Tuning a minibinder for a phosphate-binding protein

The target is the phosphate ABC transporter substrate-binding protein from Bacteroidota.

Target sequence: MKKISTLFVFLLISVLLTSFNRETAAGESITIIVNKENPVANLAPGEVKLYYLRKIKKRWPGINKNIRPAGRKSKCAEQDAFYAQVLGMTADEVEQYFAARQLQNAERPYDKFLSDGDIIRFVEEEPGAIAYVNARSLTEEAKKKVKVVLIW

Starting binder sequence: HEELDRIAREYFRNLRQYLELHRRLQALFRRVEQRDGSSDEEDDEVFRERAELFAQMRELLAAMIAAAIRYLAVEAALNQ

A model of the two together, with the target as the first chain:
Amino acid sequence: MKKISTLFVFLLISVLLTSFNRETAAGESITIIVNKENPVANLAPGEVKLYYLRKIKKRWPGINKNIRPAGRKSKCAEQDAFYAQVLGMTADEVEQYFAARQLQNAERPYDKFLSDGDIIRFVEEEPGAIAYVNARSLTEEAKKKVKVVLIW
Amino acid sequence: HEELDRIAREYFRNLRQYLELHRRLQALFRRVEQRDGSSDEEDDEVFRERAELFAQMRELLAAMIAAAIRYLAVEAALNQ
């Protein structure tokens, strides 16, 4: 008997449909976090891109706070992974995008931080924050302070 | 046998609908990415459409998981 169990197929498909969390580089896993007061539970990668590119509504529905994207200040594994996986852009393309956009719309880049620890502190304190961090940075104590968003 | 086939057909029907909604969601965000500016009213419509699509996708996913669980239960009963 060589047929694949229908249960195995159901479980595999269900896992794939509910997970963004696949690692894409040697041990790197990027997780999206928001403030605990933010009612959002799920985001698509495409809409996270729109928030970071400043292409969509400046305020969260439900909490009436400005959307405050945050990320890493300097090139690092986390930034590279987020740019590739979520934005589909290189760091140079991101820089060029905001340079051109500032001339047209006076839009500023997202807030930048030296570490995932600084990002977690920012997200805990800022109701409108959205950020990426390495999954390894989300200790059990950190998970009490911020909310992990499921990416569909 | 007949019961297992019926549950499997229900699962895959819901899967097809889920994949179509996922395609529509991605198309929505591509349209927003290509805009040359926006208003609060335009963004409110995007968030309303997003909310409808996510709600429908959540329902379909729940139905798929429920069908998979029912399939397991019927299969186990048949195998004793």

All structures and binding effects described here are computed predictions, not experimental measurements.

1. What does L15M/F29D/M64Q do to the starting binder? Result: predicted binding is greatly reduced. In the binder's first helix, F29 lies against target A44, G46, E47 and L50, and L15 meets target I13. M64, in the second helix, only grazes the target. The mutant cannot be placed reliably. Trading a nonpolar ring for a negative charge beside target E47 is a plausible cause, although the other substitutions may contribute.

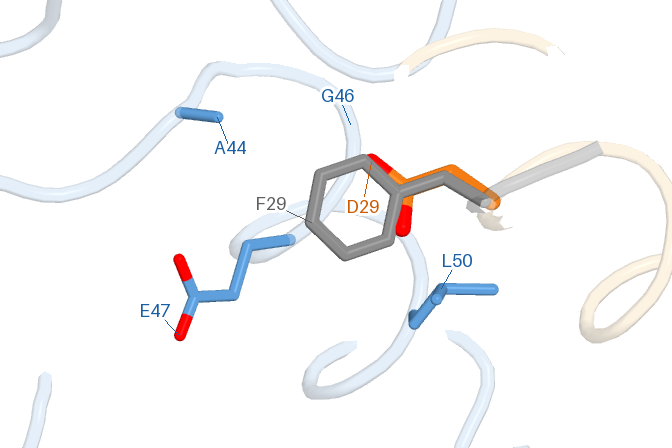
F29D beside target A44, G46, E47 and L50, with the old side chain gray, the new one orange and target residues blue. These views use one predicted model apiece and draw its polar contacts as dashes; the text goes by what most predictions agree on, which may be fewer bonds.

2. How does the starting binder respond to E33W/L61N? Result: predicted binding is improved. Binder E33 forms a salt bridge with target K49 and touches L50. Tryptophan gives up the charge pair but spreads across target K49, L50, L53, K55 and Y97, keeping the backbone hydrogen bond to K55. Binder R35 gains a hydrogen bond to that lysine's backbone, while position 61 loses target T18. Broader nonpolar coverage may explain the gain, but neither substitution is tested alone. Both are carried forward.

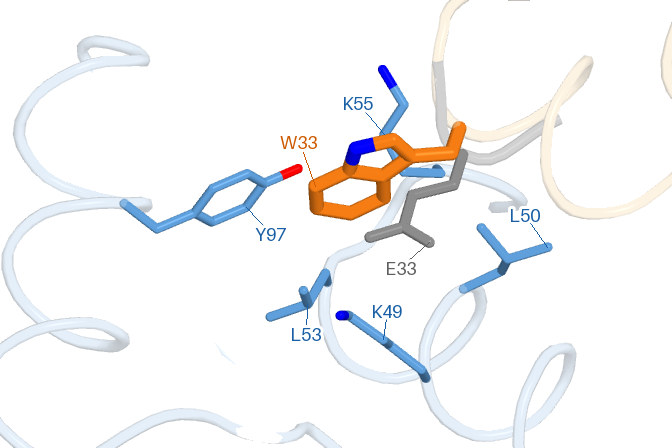
E33W with target K49, L50, L53, K55 and Y97.

3. What happens with F54N alone? Result: predicted binding is sharply reduced. In the best design so far, F54 on the second helix rests against target N42 and L43. With asparagine, no dependable binding arrangement emerges. This substitution is isolated, and it suggests that the site needs a broad nonpolar surface that a small amide cannot supply.

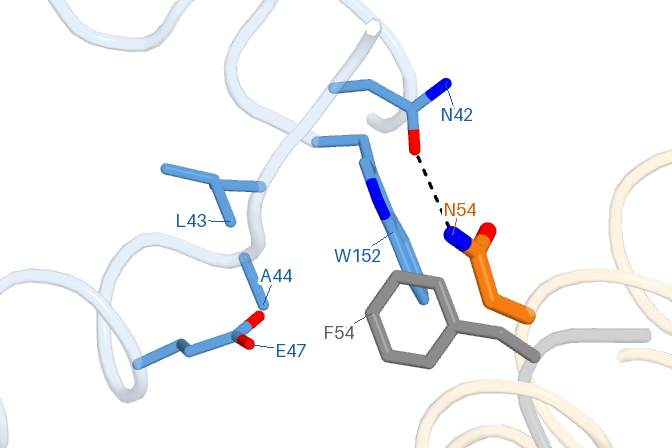
F54N among target N42, L43, A44, E47 and W152.

4. How does R9V/W33V compare with the best design so far? Result: predicted binding is reduced. Binder position 9 has no lasting contact in either form. V33 keeps target L50 and the backbone hydrogen bond to K55, but loses tryptophan's packing against target K49, L53, K55 and Y97. A short, branched side chain probably cannot span this patch, and a new contact between binder D43 and target I56 does not compensate.

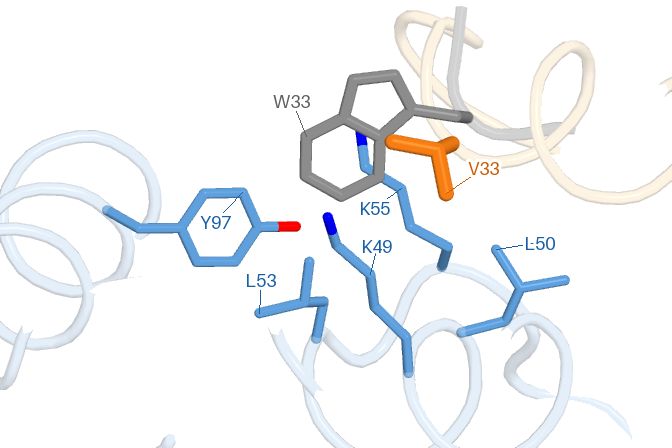
W33V beside target K49, L50, L53, K55 and Y97.

5. What follows from the charge reversal E75R? Result: predicted binding is essentially unchanged. Near the end of the binder's second helix, glutamate brushes target K3, whereas arginine brushes target T6. Charge seems to matter little at such a peripheral position, and E75 stays.

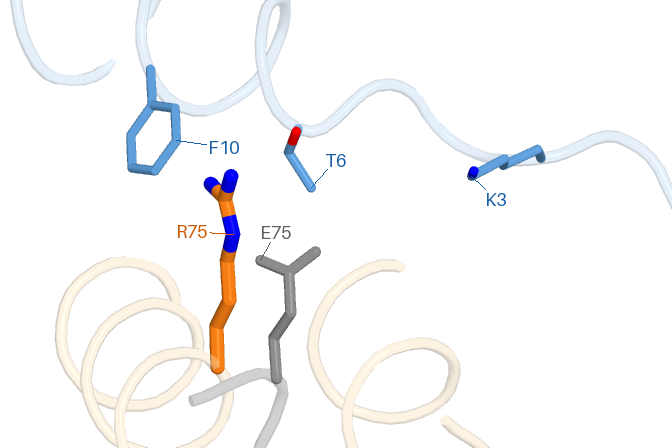
E75R near target K3, T6 and F10.

6. What is the effect of L25M/F29M/R50K? Result: predicted binding is greatly reduced. Binder L25 only skims target A44, but F29 covers the target's A44, G46, E47 and L50. Binder R50 forms a salt bridge with target E47 and a hydrogen bond to the backbone of N42. The mutant has no reliable placement. Methionine lacks a flat ring, and lysine lacks arginine's spread of hydrogen bond donors, so preserving nonpolarity or charge may not be enough. The individual effects cannot be separated.

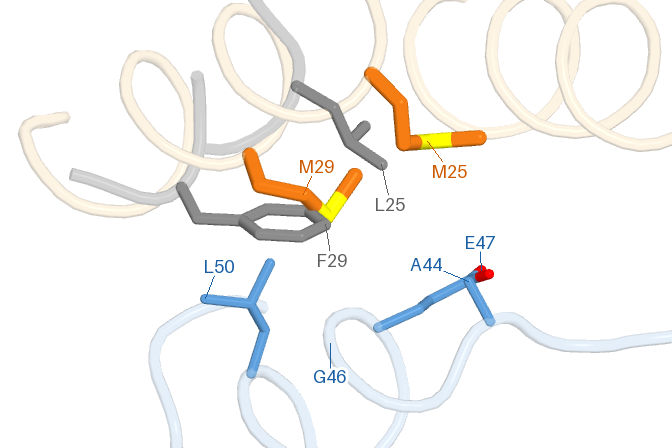
F29M and L25M with target A44, G46, E47 and L50.

7. Where does Y71T/L72A leave the design? Result: predicted binding is about the same. Late in the second helix, binder Y71 grazes target S5 and L72 has no consistent partner. In the mutant, T71 meets target T6, L7 and F10, and A72 meets target L7. Binder F47 also reaches target K58, and binder R58 hydrogen bonds to target N42. These extra contacts bring no clear benefit, and neither substitution is kept.

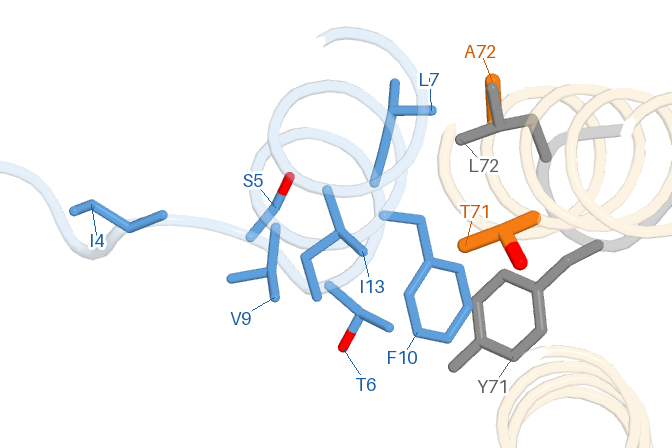
Y71T and L72A near target S5, T6, L7 and F10.

8. How does Y18H/V32A/W33M fare? Result: predicted binding is improved. These smaller first-helix residues each give something up: H18 loosens its contact with target W152, A32 keeps target L50 but loses I56, and M33 loses target Y97 while still covering K49, L50, L53 and K55. Elsewhere, binder S38 hydrogen bonds to the backbone of target K55, and binder D43 and F47 gain target I56 and K58, respectively. Less bulk may let the loop and second helix settle closer, though no single substitution can be credited. This becomes the best design so far.

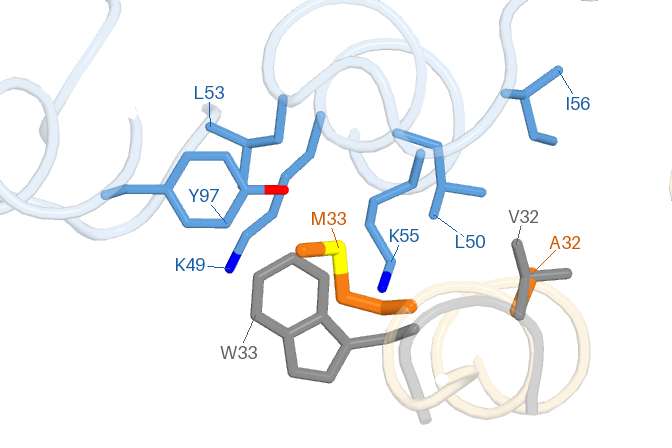
W33M and V32A with target K49, L50, L53, K55, I56 and Y97.

9. What comes of H18Y/A68Y? Result: predicted binding is reduced. Binder position 18 only skims target W152 with either residue. Y68, on the second helix, reaches target F8 where alanine had no regular contact, but binder F54 loses target A44. Added bulk might disturb the seating of F54, and either tyrosine could be responsible.

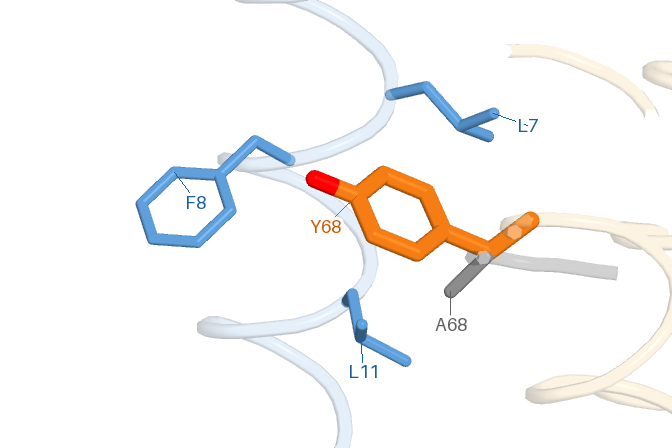
A68Y near target L7, F8 and L11.

10. What does L19R/F47H/R58E change? Result: predicted binding is strongly reduced. On the second helix, binder F47 nestles among target Y51, I56, K58 and P61. Histidine keeps P61 and hydrogen bonds to Y51, but loses the rest. Binder position 19 stays off the interface, and E58 retains arginine's contacts with target N42 and W152. Lost nonpolar packing at position 47 is the likeliest explanation, although the altered charges could also matter.

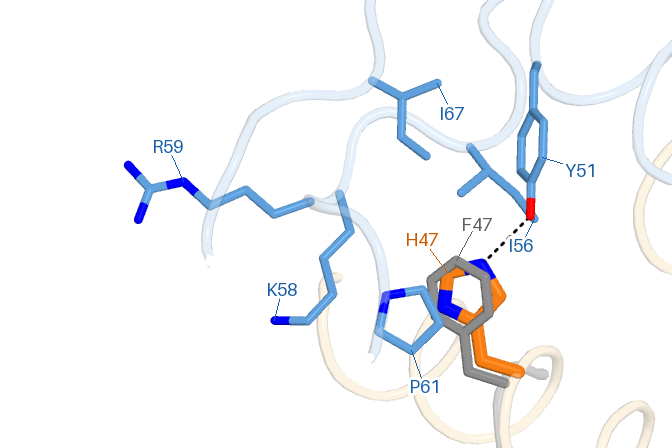
F47H among target Y51, I56, K58 and P61.

11. How does the design respond to A32S/Y71R? Result: predicted binding is greatly reduced. Binder A32 sits against target L50, while Y71 lightly touches target S5 and T6. The mutant yields no trustworthy bound structure. A hydroxyl beside leucine may be costly, as may the added positive charge, but the contacts cannot settle which.

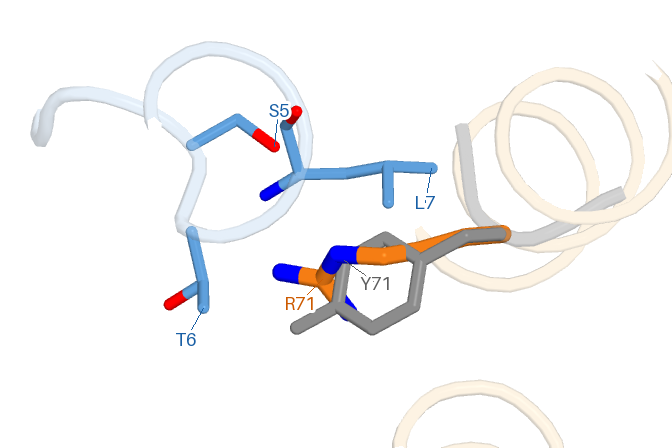
Y71R laid onto the earlier design's pose, near target S5, T6 and L7.

12. What about Y71T by itself? Result: predicted binding is effectively unchanged. Threonine leans on target L7 in place of tyrosine's faint contacts with target S5 and T6. As with mutant 7, the ring appears dispensable, but removing it offers no advantage. The binder keeps Y71.

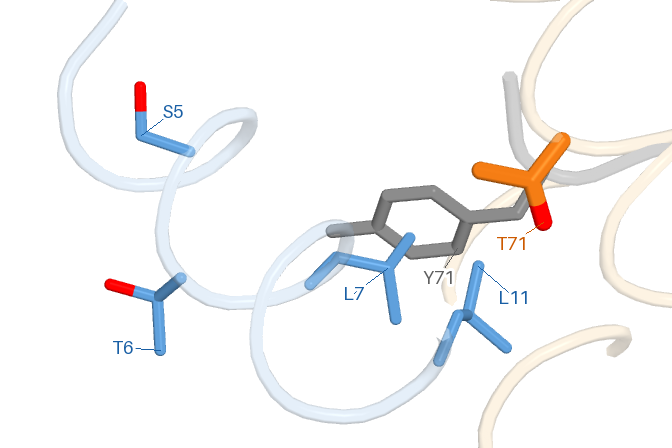
Y71T beside target S5, T6, L7 and L11.

13. What happens with F12L/D40E/F54Q? Result: predicted binding is sharply reduced. Binder F54 now fits against target N42, L43, A44 and W152, whereas glutamine only brushes N42, E47 and W152. Binder R58 also loses target W152, and position 12 has no firm contact either way. E40 adds a salt bridge to target K58, and binder Y11, H18 and H22 gain contacts, without offsetting the loss. Given F54N, removal of the ring is the probable cause.

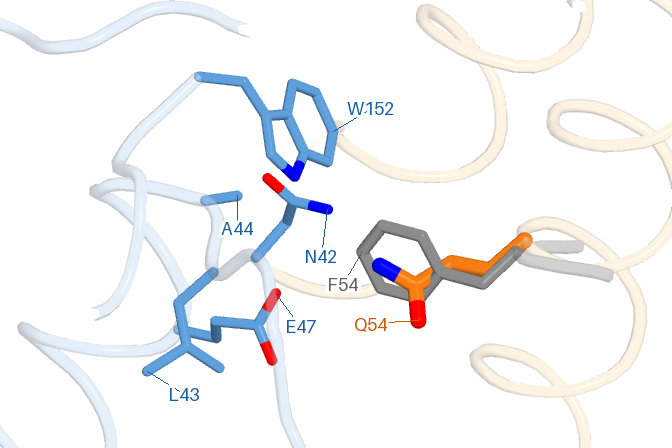
F54Q with target N42, L43, A44, E47 and W152.

14. How does L15V/L25I/V46E perform? Result: predicted binding is greatly reduced. Binder L15 has no stable contact, and L25 and V46 merely graze target A44 and I56, respectively. None of the replacements holds a contact, and the binder shifts. Its E41 gains salt bridges to target K57 and K58, but its M33, S38 and D43 lose their respective links to target K49, K55 and I56. Residues at the interface's edge may help position the helices, though the responsible substitution is unclear.

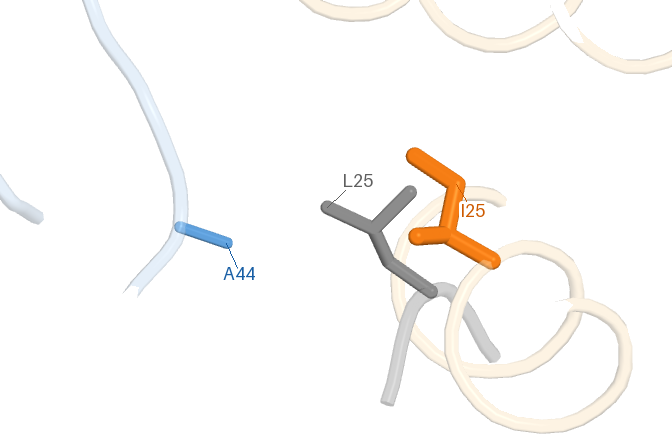
L25I near target A44.

15. What does F12I do? Result: predicted binding is roughly unchanged. Neither side chain at this first-helix position engages the target consistently in this comparison, which may be why exchanging nonpolar residues has little effect. Binder F12 stays.

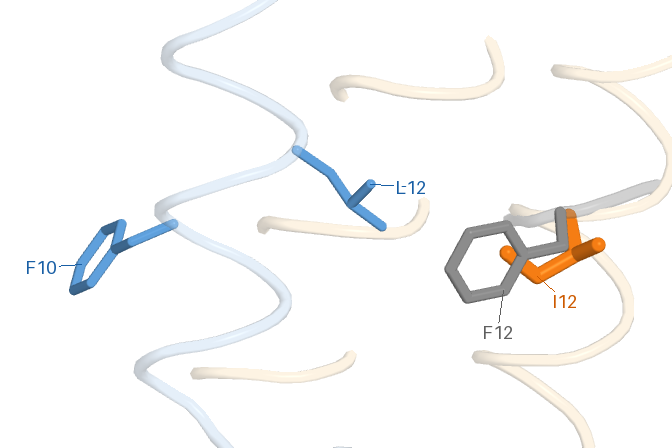
F12I near target F10 and L12.

16. What is the effect of Q34E? Result: predicted binding is improved. At the end of the binder's first helix, neither glutamine nor glutamate makes a lasting target contact, so contacts do not explain the gain. Longer-range attraction to the target's lysine-rich surface is one possibility. E34 is carried forward.

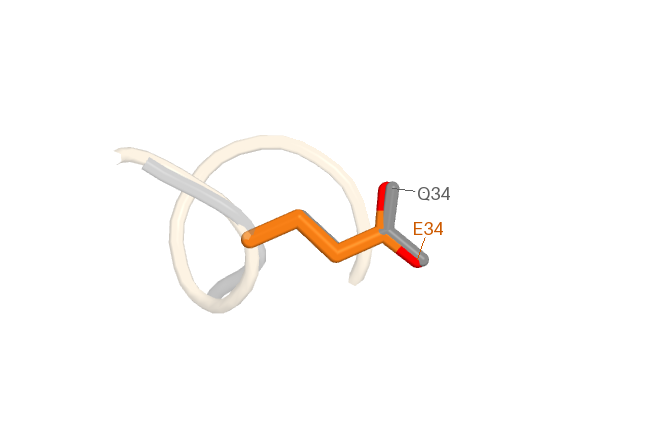
Q34E, with no target residue close enough to be drawn.

17. How does F54Y compare? Result: predicted binding is reduced. Tyrosine hydrogen bonds to target E47, W152 and the backbone of A44. It still lies against W152, but gives up phenylalanine's packing with target N42, L43 and A44. Binder R58 and N61 lose target W152, and binder D40 loses target K58. Accommodating the hydroxyl apparently costs more than its hydrogen bonds return, while the retained ring may explain why the setback is milder than with asparagine.

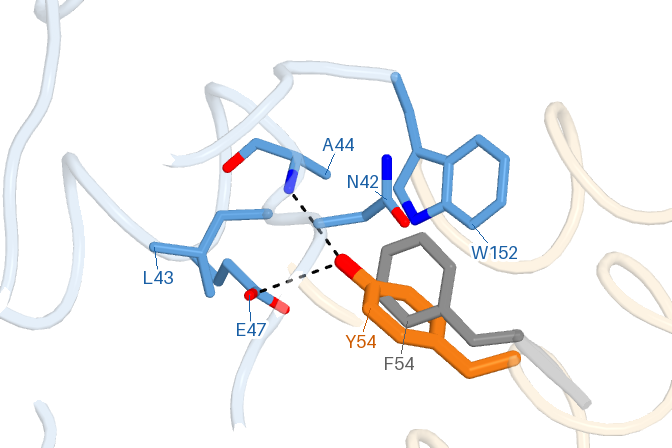
F54Y among target N42, L43, A44, E47 and W152.

The best design overall is mutant 16, which carries Y18H/V32A/E33M/Q34E/L61N relative to the start. Its predicted binding is greatly improved over the starting binder's, and its interface is modelled with confidence.

Final binder sequence: HEELDRIAREYFRNLRQHLELHRRLQALFRRAMERDGSSDEEDDEVFRERAELFAQMRELNAAMIAAAIRYLAVEAALNQ

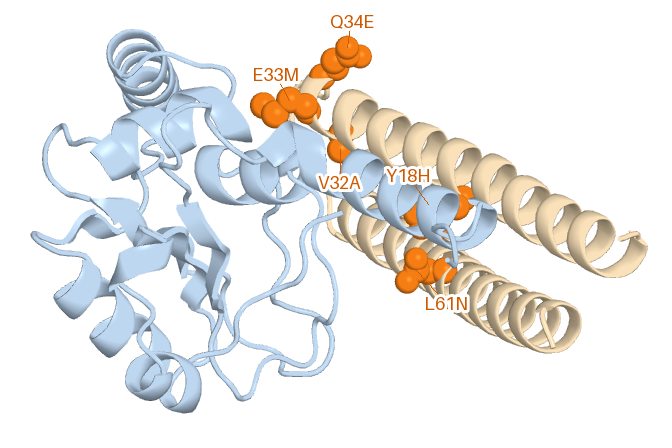
The final complex, with the target pale blue, the binder pale orange and side chains that differ from the start as orange spheres.

For this target, the predictions favor phenylalanine anchors at binder positions 29, 47 and 54. F29 covers target A44, G46, E47 and L50; F47 sits among target Y51, I56, K58 and P61; and F54 meets target N42, L43, A44 and W152. The evidence is firmest for F54, the only one substituted alone. Position 33 appears to suit a long, largely nonpolar side chain spanning target K49, L50, L53 and K55, with methionine next to a small A32 in the preferred combination.

Around these anchors, the favored model pairs binder R50 with target E47, binder R58 with target N42 and W152, and the acidic binder residues D40, D43 and D44 with target K58. Glutamate is preferred to glutamine at position 34, despite lacking a direct partner. The predictions argue against making the anchors more polar, shortening position 33 to valine, or accepting a new hydrogen bond or salt bridge at the expense of anchor packing.